# Substitutions in a minibinder against a HEPN domain-containing protein

The target is a HEPN domain-containing protein from Sulfolobaceae.

Target sequence: MVSNEANDLMIKAQRYMELAKLALEKGFYSEVCFLSSLAAELYIKGVSLAITGGFPTVHDLREILNYIRINRKSESTIIDEFIRENREELRLLSNEYLVSRYNLGYTYVKEDAEDCLNILLKVINFGNKLLQ

Starting binder, the first template: MTLTERIAEKFEEVLERMGRRHGLTLERLVFEPIPTDGIAAVFVAFNGASLTLLLEKDDSGNFYLDPHISRAFSREDFTDEEYDELNRIARLIR

This is the structural model for those sequences.
């Protein structure tokens, strides 16, 4: 049974994903990546809360996933595999939370935003697999 | 002029002033309400930064600013007057 708090986190994450899709449609590509990072973090924290009773106070998706792995041994192998197969993507999306105002000279293009949203979708789908 | 367009104009006036205080020029603003989900966004592009204002509906049916602002800006980047004005504009959302 998913707690009300865990469900609230996952619902808010899905709302931020909706806003990320709108930002993509409207051409605000850096905002797609920011919203996708925030959505992914909230979603997997919601999943962590639902299946382990807690989540760590961190922003890095890999650290949140590792918390789940340590606290849920039955899922340990599939979580290790997911992290290993998606290590660079998870690192990239986690870093979108920390990118400075001036983006160090980088201009986001549509492909960057699409990549961020695709990584978000991978995280959501994996979270759903854990909730089965 | 529609209500949505009038609200967007009001957001633009405040955000243009805030941007000027930070040495930024407002280039584009899009106001996007999603009334069925009780959420809205203001997407803002300045000439070197971007900003999203996240808006949520409270229990009374009024929209207000979610404290999560774009990573490029925080609550501290707004004066209290600017922040209060943005919340007053949010209450116009239907």
């Amino acid at each position: 049974m998913v707690s009300n708090e865990a469900n609230d986190l996952m619902i808010k994450a899905q709302r931020y994903m909706e806003l990320a899709k709108l930002a993509l449609e409207k051409g605000f590509y850096s905002e797609v990546c920011f919203l996708s990072s925030l959505a992914a973090e909230l979603y997997i924290k919601g999943v962590s809360l639902a299946i382990t009773g807690g989540f760590p106070t961190v922003h890095d998706l890999r650290e949140i996933l590792n918390y789940i792995r340590i606290n849920r041994k039955s899922e340990s192998t599939i979580i290790d595999e997911f992290i290993r197969e998606n290590r660079e993507e998870l690192r990239l999306l986690s870093n979108e939370y920390l990118v400075s105002r001036y983006n160090l000279g980088y201009t986001y293009v549509k492909e960057d935003a699409e990549d961020c949203l695709n990584i978000l979708l991978k995280v959501i789908n994996f979270g759903n697999k854990l909730l089965q | 002029m529609t209500l949505t367009e009038r609200i967007a104009e009001k957001f633009e006036e405040v955000l243009e002033r805030m941007g000027r205080r930070h040495g930024l020029t407002l280039e584009r603003l899009v106001f996007e309400p999603i009334p069925t989900d009780g959420i809205a966004a203001v997407f803002v592009a300045f000439n070197g930064a971007s900003l999203t204002l996240l808006l949520e509906k409270d229990d009374s049916g009024n929209f207000y600013l979610d404290p999560h602002i774009s990573r490029a800006f925080s609550r501290e980047d707004f004066t209290d007057e600017e922040y209060d004005e943005l919340n007053r504009i949010a209450r116009l959302i239907r």

All structures and binding outcomes here are computed predictions, with no experimental measurements behind them.

## I39Q and T52N

Together, I39Q and T52N are predicted to weaken binding greatly. In the template, Ile39 on strand 2 rests against target Arg15 and Leu19, while Thr52 on strand 3 hydrogen-bonds to target Glu31. The mutant cannot be placed reliably on the target. A polar amide may suit the Leu19 surface poorly, but the effects of the two substitutions cannot be separated.

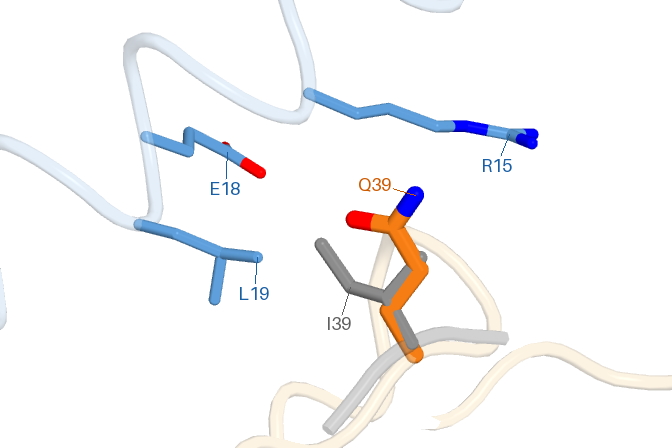
I39Q laid onto the template's pose, with the old side chain gray, the new one orange and target Arg15, Glu18 and Leu19 blue. Dashes in these pictures mark polar contacts in a single prediction; the discussion ignores those that don't recur across predictions.

## E32Q and D59S

The E32Q/D59S mutant is a predicted improvement on the template. On strand 1, binder Glu32 forms a salt bridge with target Lys26, whereas the neutral Gln32 lies against target Leu22. Binder loop position 59 has no lasting contact before or after. An uncharged side chain may sit more comfortably beside leucine, although neither substitution is tested alone. Both are carried forward.

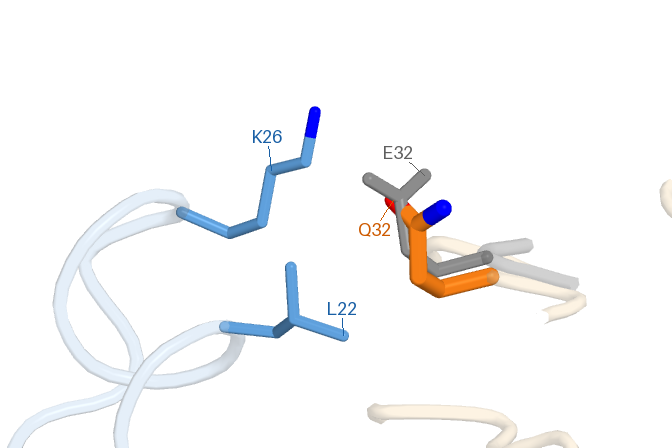
E32Q with target Leu22 and Lys26.

## I39A, G48R and I69L

For predicted binding, the combination of I39A, G48R and I69L is strongly detrimental. Alanine trims the binder side chain that meets target Arg15 and Leu19. Binder Gly48 grazes target Arg101, Tyr102 and Asn103, where an added arginine could cause crowding or repulsion, and binder Ile69 only brushes target Phe34. No dependable binding mode emerges, so the cause remains open.

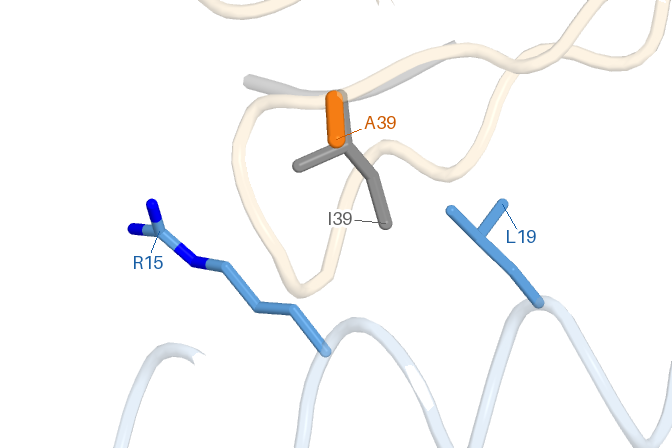
I39A laid onto the template's pose, with target Arg15 and Leu19.

## R71Y

R71Y greatly weakens modelled binding. In this template, the binder's loop residue Arg71 lies against target Phe34 and Tyr97; Tyr71 instead makes a backbone hydrogen bond to target Arg101. Binder Ser50 and Thr52 lose contacts with target Glu31, although binder Phe43 gains one, and binder His68 leaves target Leu38. A rigid ring apparently cannot replace the long, flexible arginine without disturbing the nearby strands' contacts.

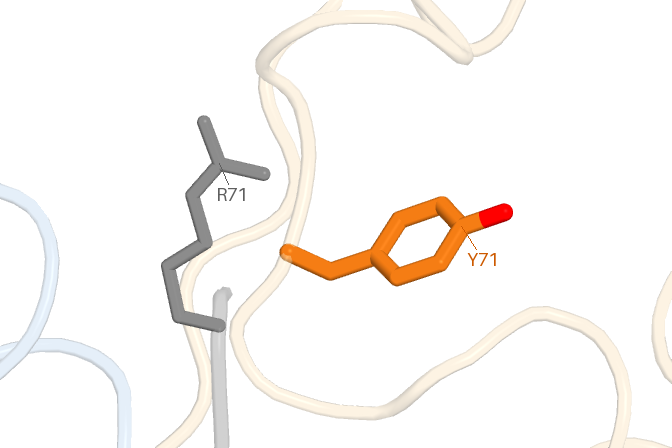
R71Y, with the template laid onto the mutant's pose and no target residue close enough to draw.

## I69L and D84A

I69L with D84A is a large regression from the template in computed binding. Leu69 on binder strand 4 skims target Phe34 just as isoleucine does, and position 84 on binder helix 2 has no stable contact in either form. The contacts do not explain the loss.

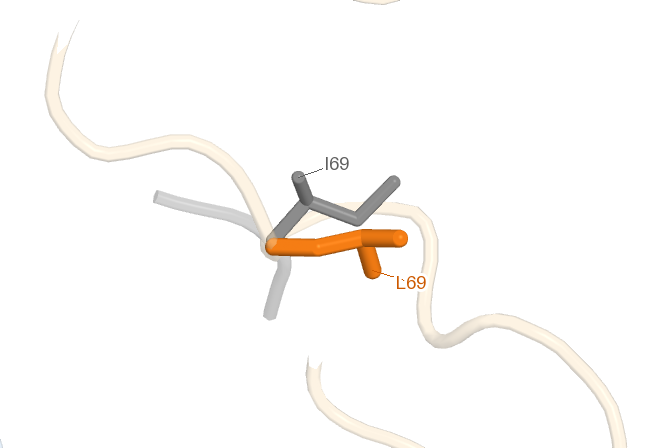
I69L, with no target residue within drawing range.

## I69L

On its own, I69L is predicted to be highly detrimental. The marginal contact of binder Ile69 with target Phe34 offers little explanation, and the mutant's placement is uncertain. This change in side-chain branching could nonetheless account for the losses in both earlier mutants that contain it.

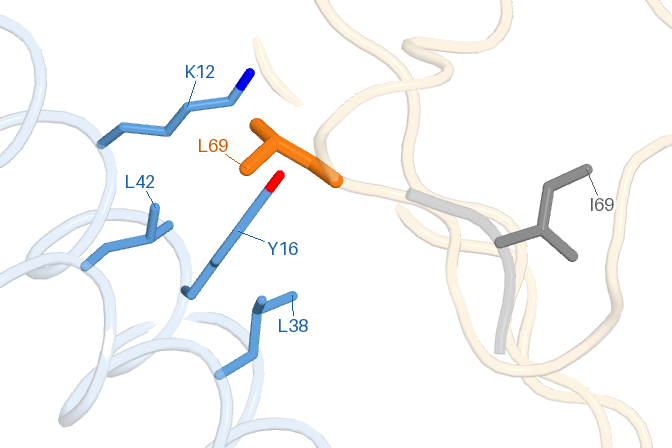
I69L laid onto the template's pose, with target Lys12, Tyr16, Leu38 and Leu42.

## A8G, D58N and H68I

A8G, D58N and H68I together strengthen predicted binding. Binder His68 on strand 4 hydrogen-bonds to target Tyr16 and touches target Leu38, whereas Ile68 keeps no persistent contact. Binder positions 8, on helix 1, and 58, on strand 3, have none before or after. Lost contacts do not readily explain a gain, and no single substitution can be credited. All three enter the template.

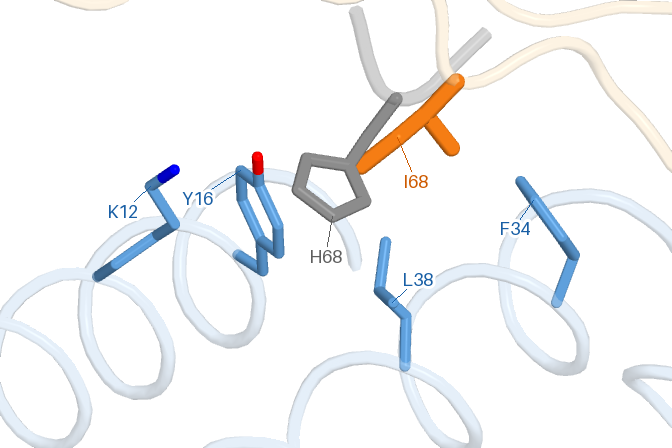
H68I with target Lys12, Tyr16, Phe34 and Leu38.

## R71F

R71F falls far below the template in predicted binding. Binder Arg71 now lies against target Phe34 and Val99, hydrogen-bonds to the backbone of target Ser30 and Glu96, and forms a salt bridge with that glutamate. Phe71 only rests against target Arg101, which loses its salt bridge to binder Asp77. The likely reason is that a phenyl ring supplies neither positive charge nor hydrogen-bond donors.

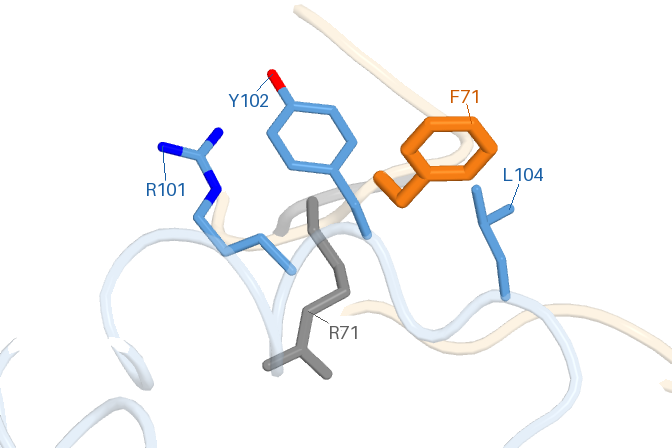
R71F, with the template laid onto the mutant's pose beside target Arg101, Tyr102 and Leu104.

## F43M, I69Y and R71H

For modelled binding, F43M, I69Y and R71H are jointly detrimental. Binder Met43 keeps the phenylalanine's contacts with target Leu22, Ala23 and Phe28, and binder Tyr69 gains packing against target Phe34 and Leu38. Binder His71 still meets target Phe34, Val99 and the Glu96 backbone, but lacks the salt bridge and the hydrogen bond to the target's Ser30 backbone. Those losses may outweigh the added packing, though the substitutions are not separated.

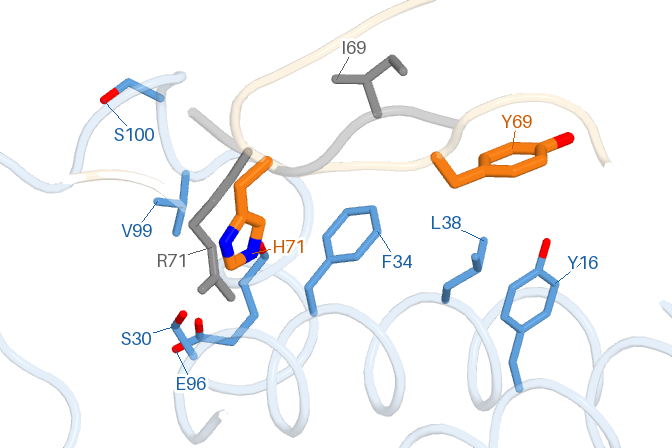
R71H and I69Y with target Tyr16, Ser30, Phe34, Leu38, Glu96, Val99 and Ser100.

## I39A and L54F

I39A with L54F is expected to weaken binding. Binder Ala39 no longer reaches target Arg15 and Leu19; Phe54 on binder strand 3 takes over these partners, giving up the leucine's contact with target Tyr16. Binder Gln32 and Arg71 gain hydrogen bonds, while binder Ser50 and Thr52 lose bonds to target Ser30 and Glu31, respectively. The larger ring seems not to compensate for the missing isoleucine.

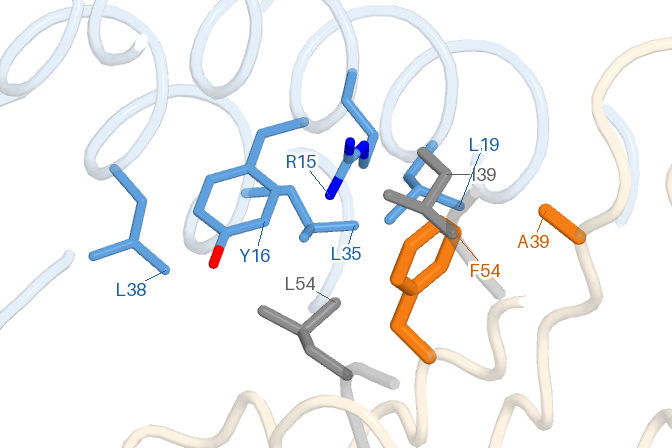
L54F and I39A with target Arg15, Tyr16, Leu19, Leu35 and Leu38.

## A45W

A45W marks a steep predicted decline from the template. Ala45 on binder strand 2 sits against target Phe28, and with tryptophan there the complex cannot be modelled with confidence. A site that fits a methyl group probably lacks room for an indole.

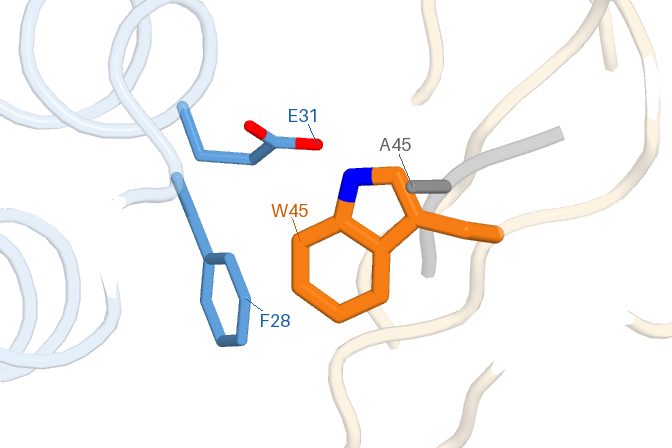
A45W with target Phe28 and Glu31.

## V44F and A45L

For computed binding, V44F with A45L is severely detrimental. Binder position 44 stays at the fringe of target Phe28, and binder Leu45 contacts that ring as alanine does, but binder Ser50 loses its hydrogen bond to target Ser30. Extra bulk on strand 2 may again hinder a close fit, with either substitution potentially responsible.

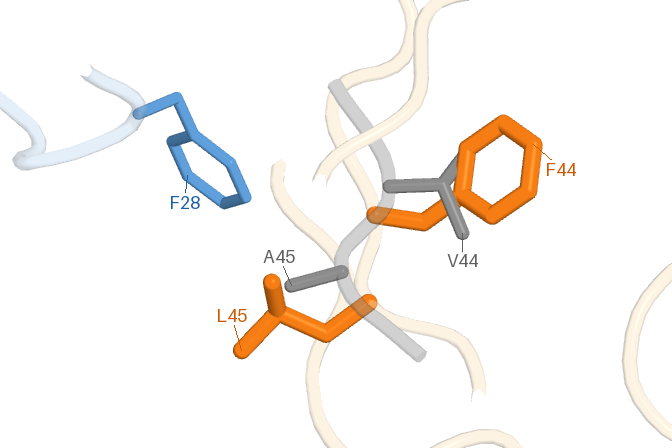
A45L and V44F with target Phe28.

## D77E

D77E weakens predicted binding. The binder's loop residue Asp77 forms a salt bridge with target Arg101, whereas Glu77 finds no consistent partner. Since the charge is conserved, the extra methylene probably puts the carboxylate out of position.

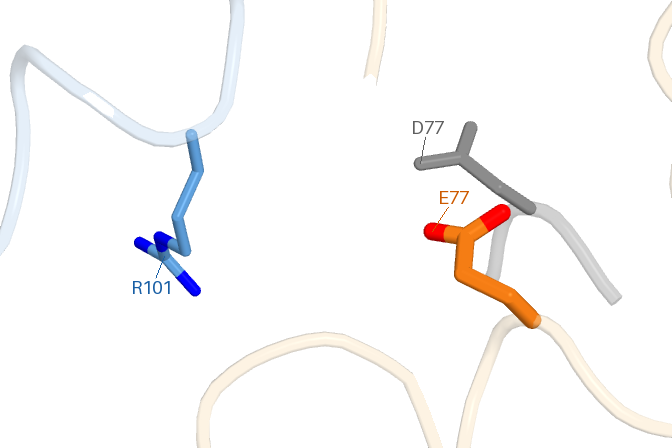
D77E with target Arg101.

## I69L on the Ile68 template

Here I69L is a predicted improvement on the template. Where binder Ile69 only grazes target Phe34, Leu69 settles against target Tyr16 and Leu35. Binder Arg71 gains a hydrogen bond to target Ser30 as binder Ser50 loses one. Binder Thr52 also loses its backbone bond to target Glu31, and binder Leu54 leaves target Tyr16.

The same substitution is strongly unfavorable before A8G, D58N and H68I are present. The neighboring H68I may be what lets leucine reach this hydrophobic patch, although no mutant isolates its role. I69L is carried forward.

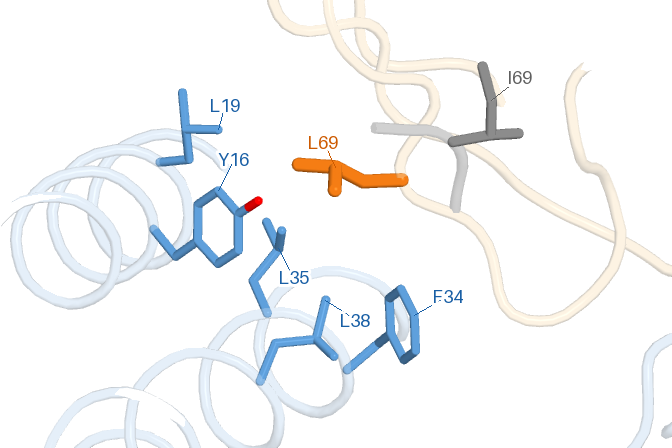
I69L, with the preceding template laid onto the mutant's pose beside target Tyr16, Leu19, Phe34, Leu35 and Leu38.

## T52H

For predicted binding, T52H is detrimental. Binder His52 keeps the hydrogen bond to target Glu31 and adds packing against target Leu19, Phe34 and Leu35. Binder Glu56 and Asp66 gain salt bridges to target Lys12, and binder Leu54 regains target Tyr16. However, binder Ala45 loses target Phe28 and binder Leu69 loses target Tyr16, suggesting that the larger side chain displaces more valuable contacts than it creates.

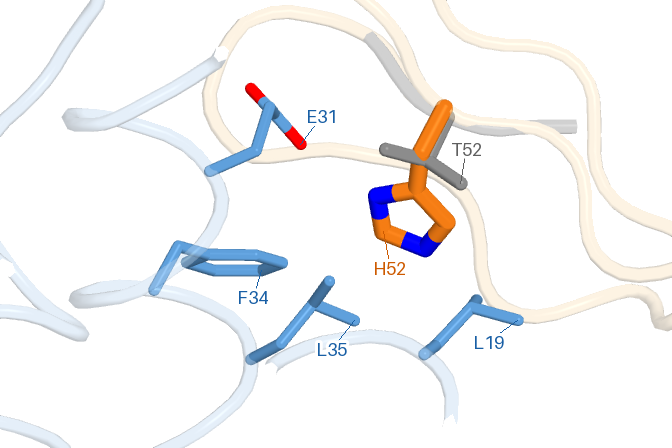
T52H with target Leu19, Glu31, Phe34 and Leu35.

## R71F and F73Y

R71F with F73Y sharply weakens modelled binding. Binder Phe71 touches target Ser30, Glu31, Phe34, Ser100 and Arg101 but makes none of the arginine's polar bonds, and binder Tyr73 loses the phenylalanine's contact with target Arg101. The binder shifts, gaining contacts at target Arg15 and Leu19 while losing others at target Leu22 and Glu31. Given the result for R71F alone, removing the arginine may be explanation enough.

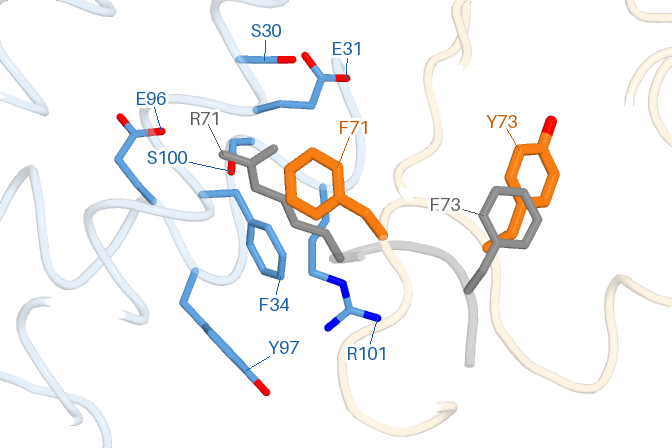
R71F and F73Y with target Ser30, Glu31, Phe34, Glu96, Tyr97, Ser100 and Arg101.

## R94Q

R94Q shows essentially no change from the template in predicted binding. The binder's last residue makes no sustained target contact in either form. Binder Ser50, Arg71 and Ala72 lose contacts with target Glu31, Tyr108 and Arg101, respectively, at no evident cost. The substitution is not retained.

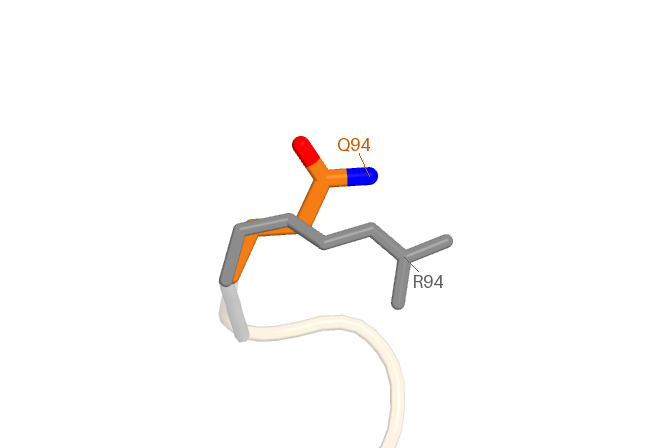
R94Q, with no target residue near enough to show.

## The final design and what the target favors

The best design carries A8G, E32Q, D58N, D59S, H68I and I69L. It is predicted to bind far better than the starting binder, through a confidently modelled interface.

Final sequence: MTLTERIGEKFEEVLERMGRRHGLTLERLVFQPIPTDGIAAVFVAFNGASLTLLLEKNSSGNFYLDPILSRAFSREDFTDEEYDELNRIARLIR

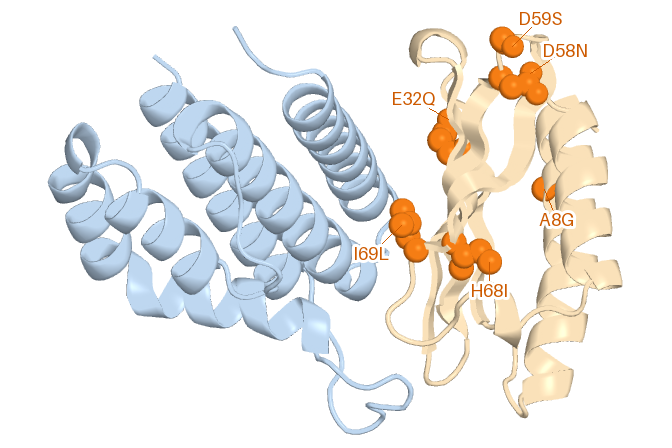
The whole final complex, with the target pale blue, the binder pale orange and side chains that differ from the start as orange spheres.

The predictions favor a hydrophobic sheet face against the target's helices and adjoining loop. Binder Val30, Ile34, Phe43 and Ala45 cover the patch around target Leu22, Ala23 and Phe28, while binder Ile39 and Leu54 meet target Arg15 and Leu19. Leucine at binder position 69 reaches target Tyr16 and Leu35, but is favored only in the background containing Gly8, Asn58 and Ile68. Neutral glutamine appears suitable at binder position 32.

Among polar contacts, the models most clearly favor arginine at binder position 71, where it combines packing on target Phe34 and Val99 with hydrogen bonds and a salt bridge to target Glu96. Small hydroxyl side chains at binder positions 50 and 52 engage target Glu31, and binder Ala72, Phe73 and the short acid Asp77 hold target Arg101.

The predictions argue against aromatic rings at binder position 71, added bulk at 45, histidine at 52 and glutamate at 77. Replacing binder Ile39 with a small or polar residue also looks unfavorable, though that evidence comes only from combined substitutions.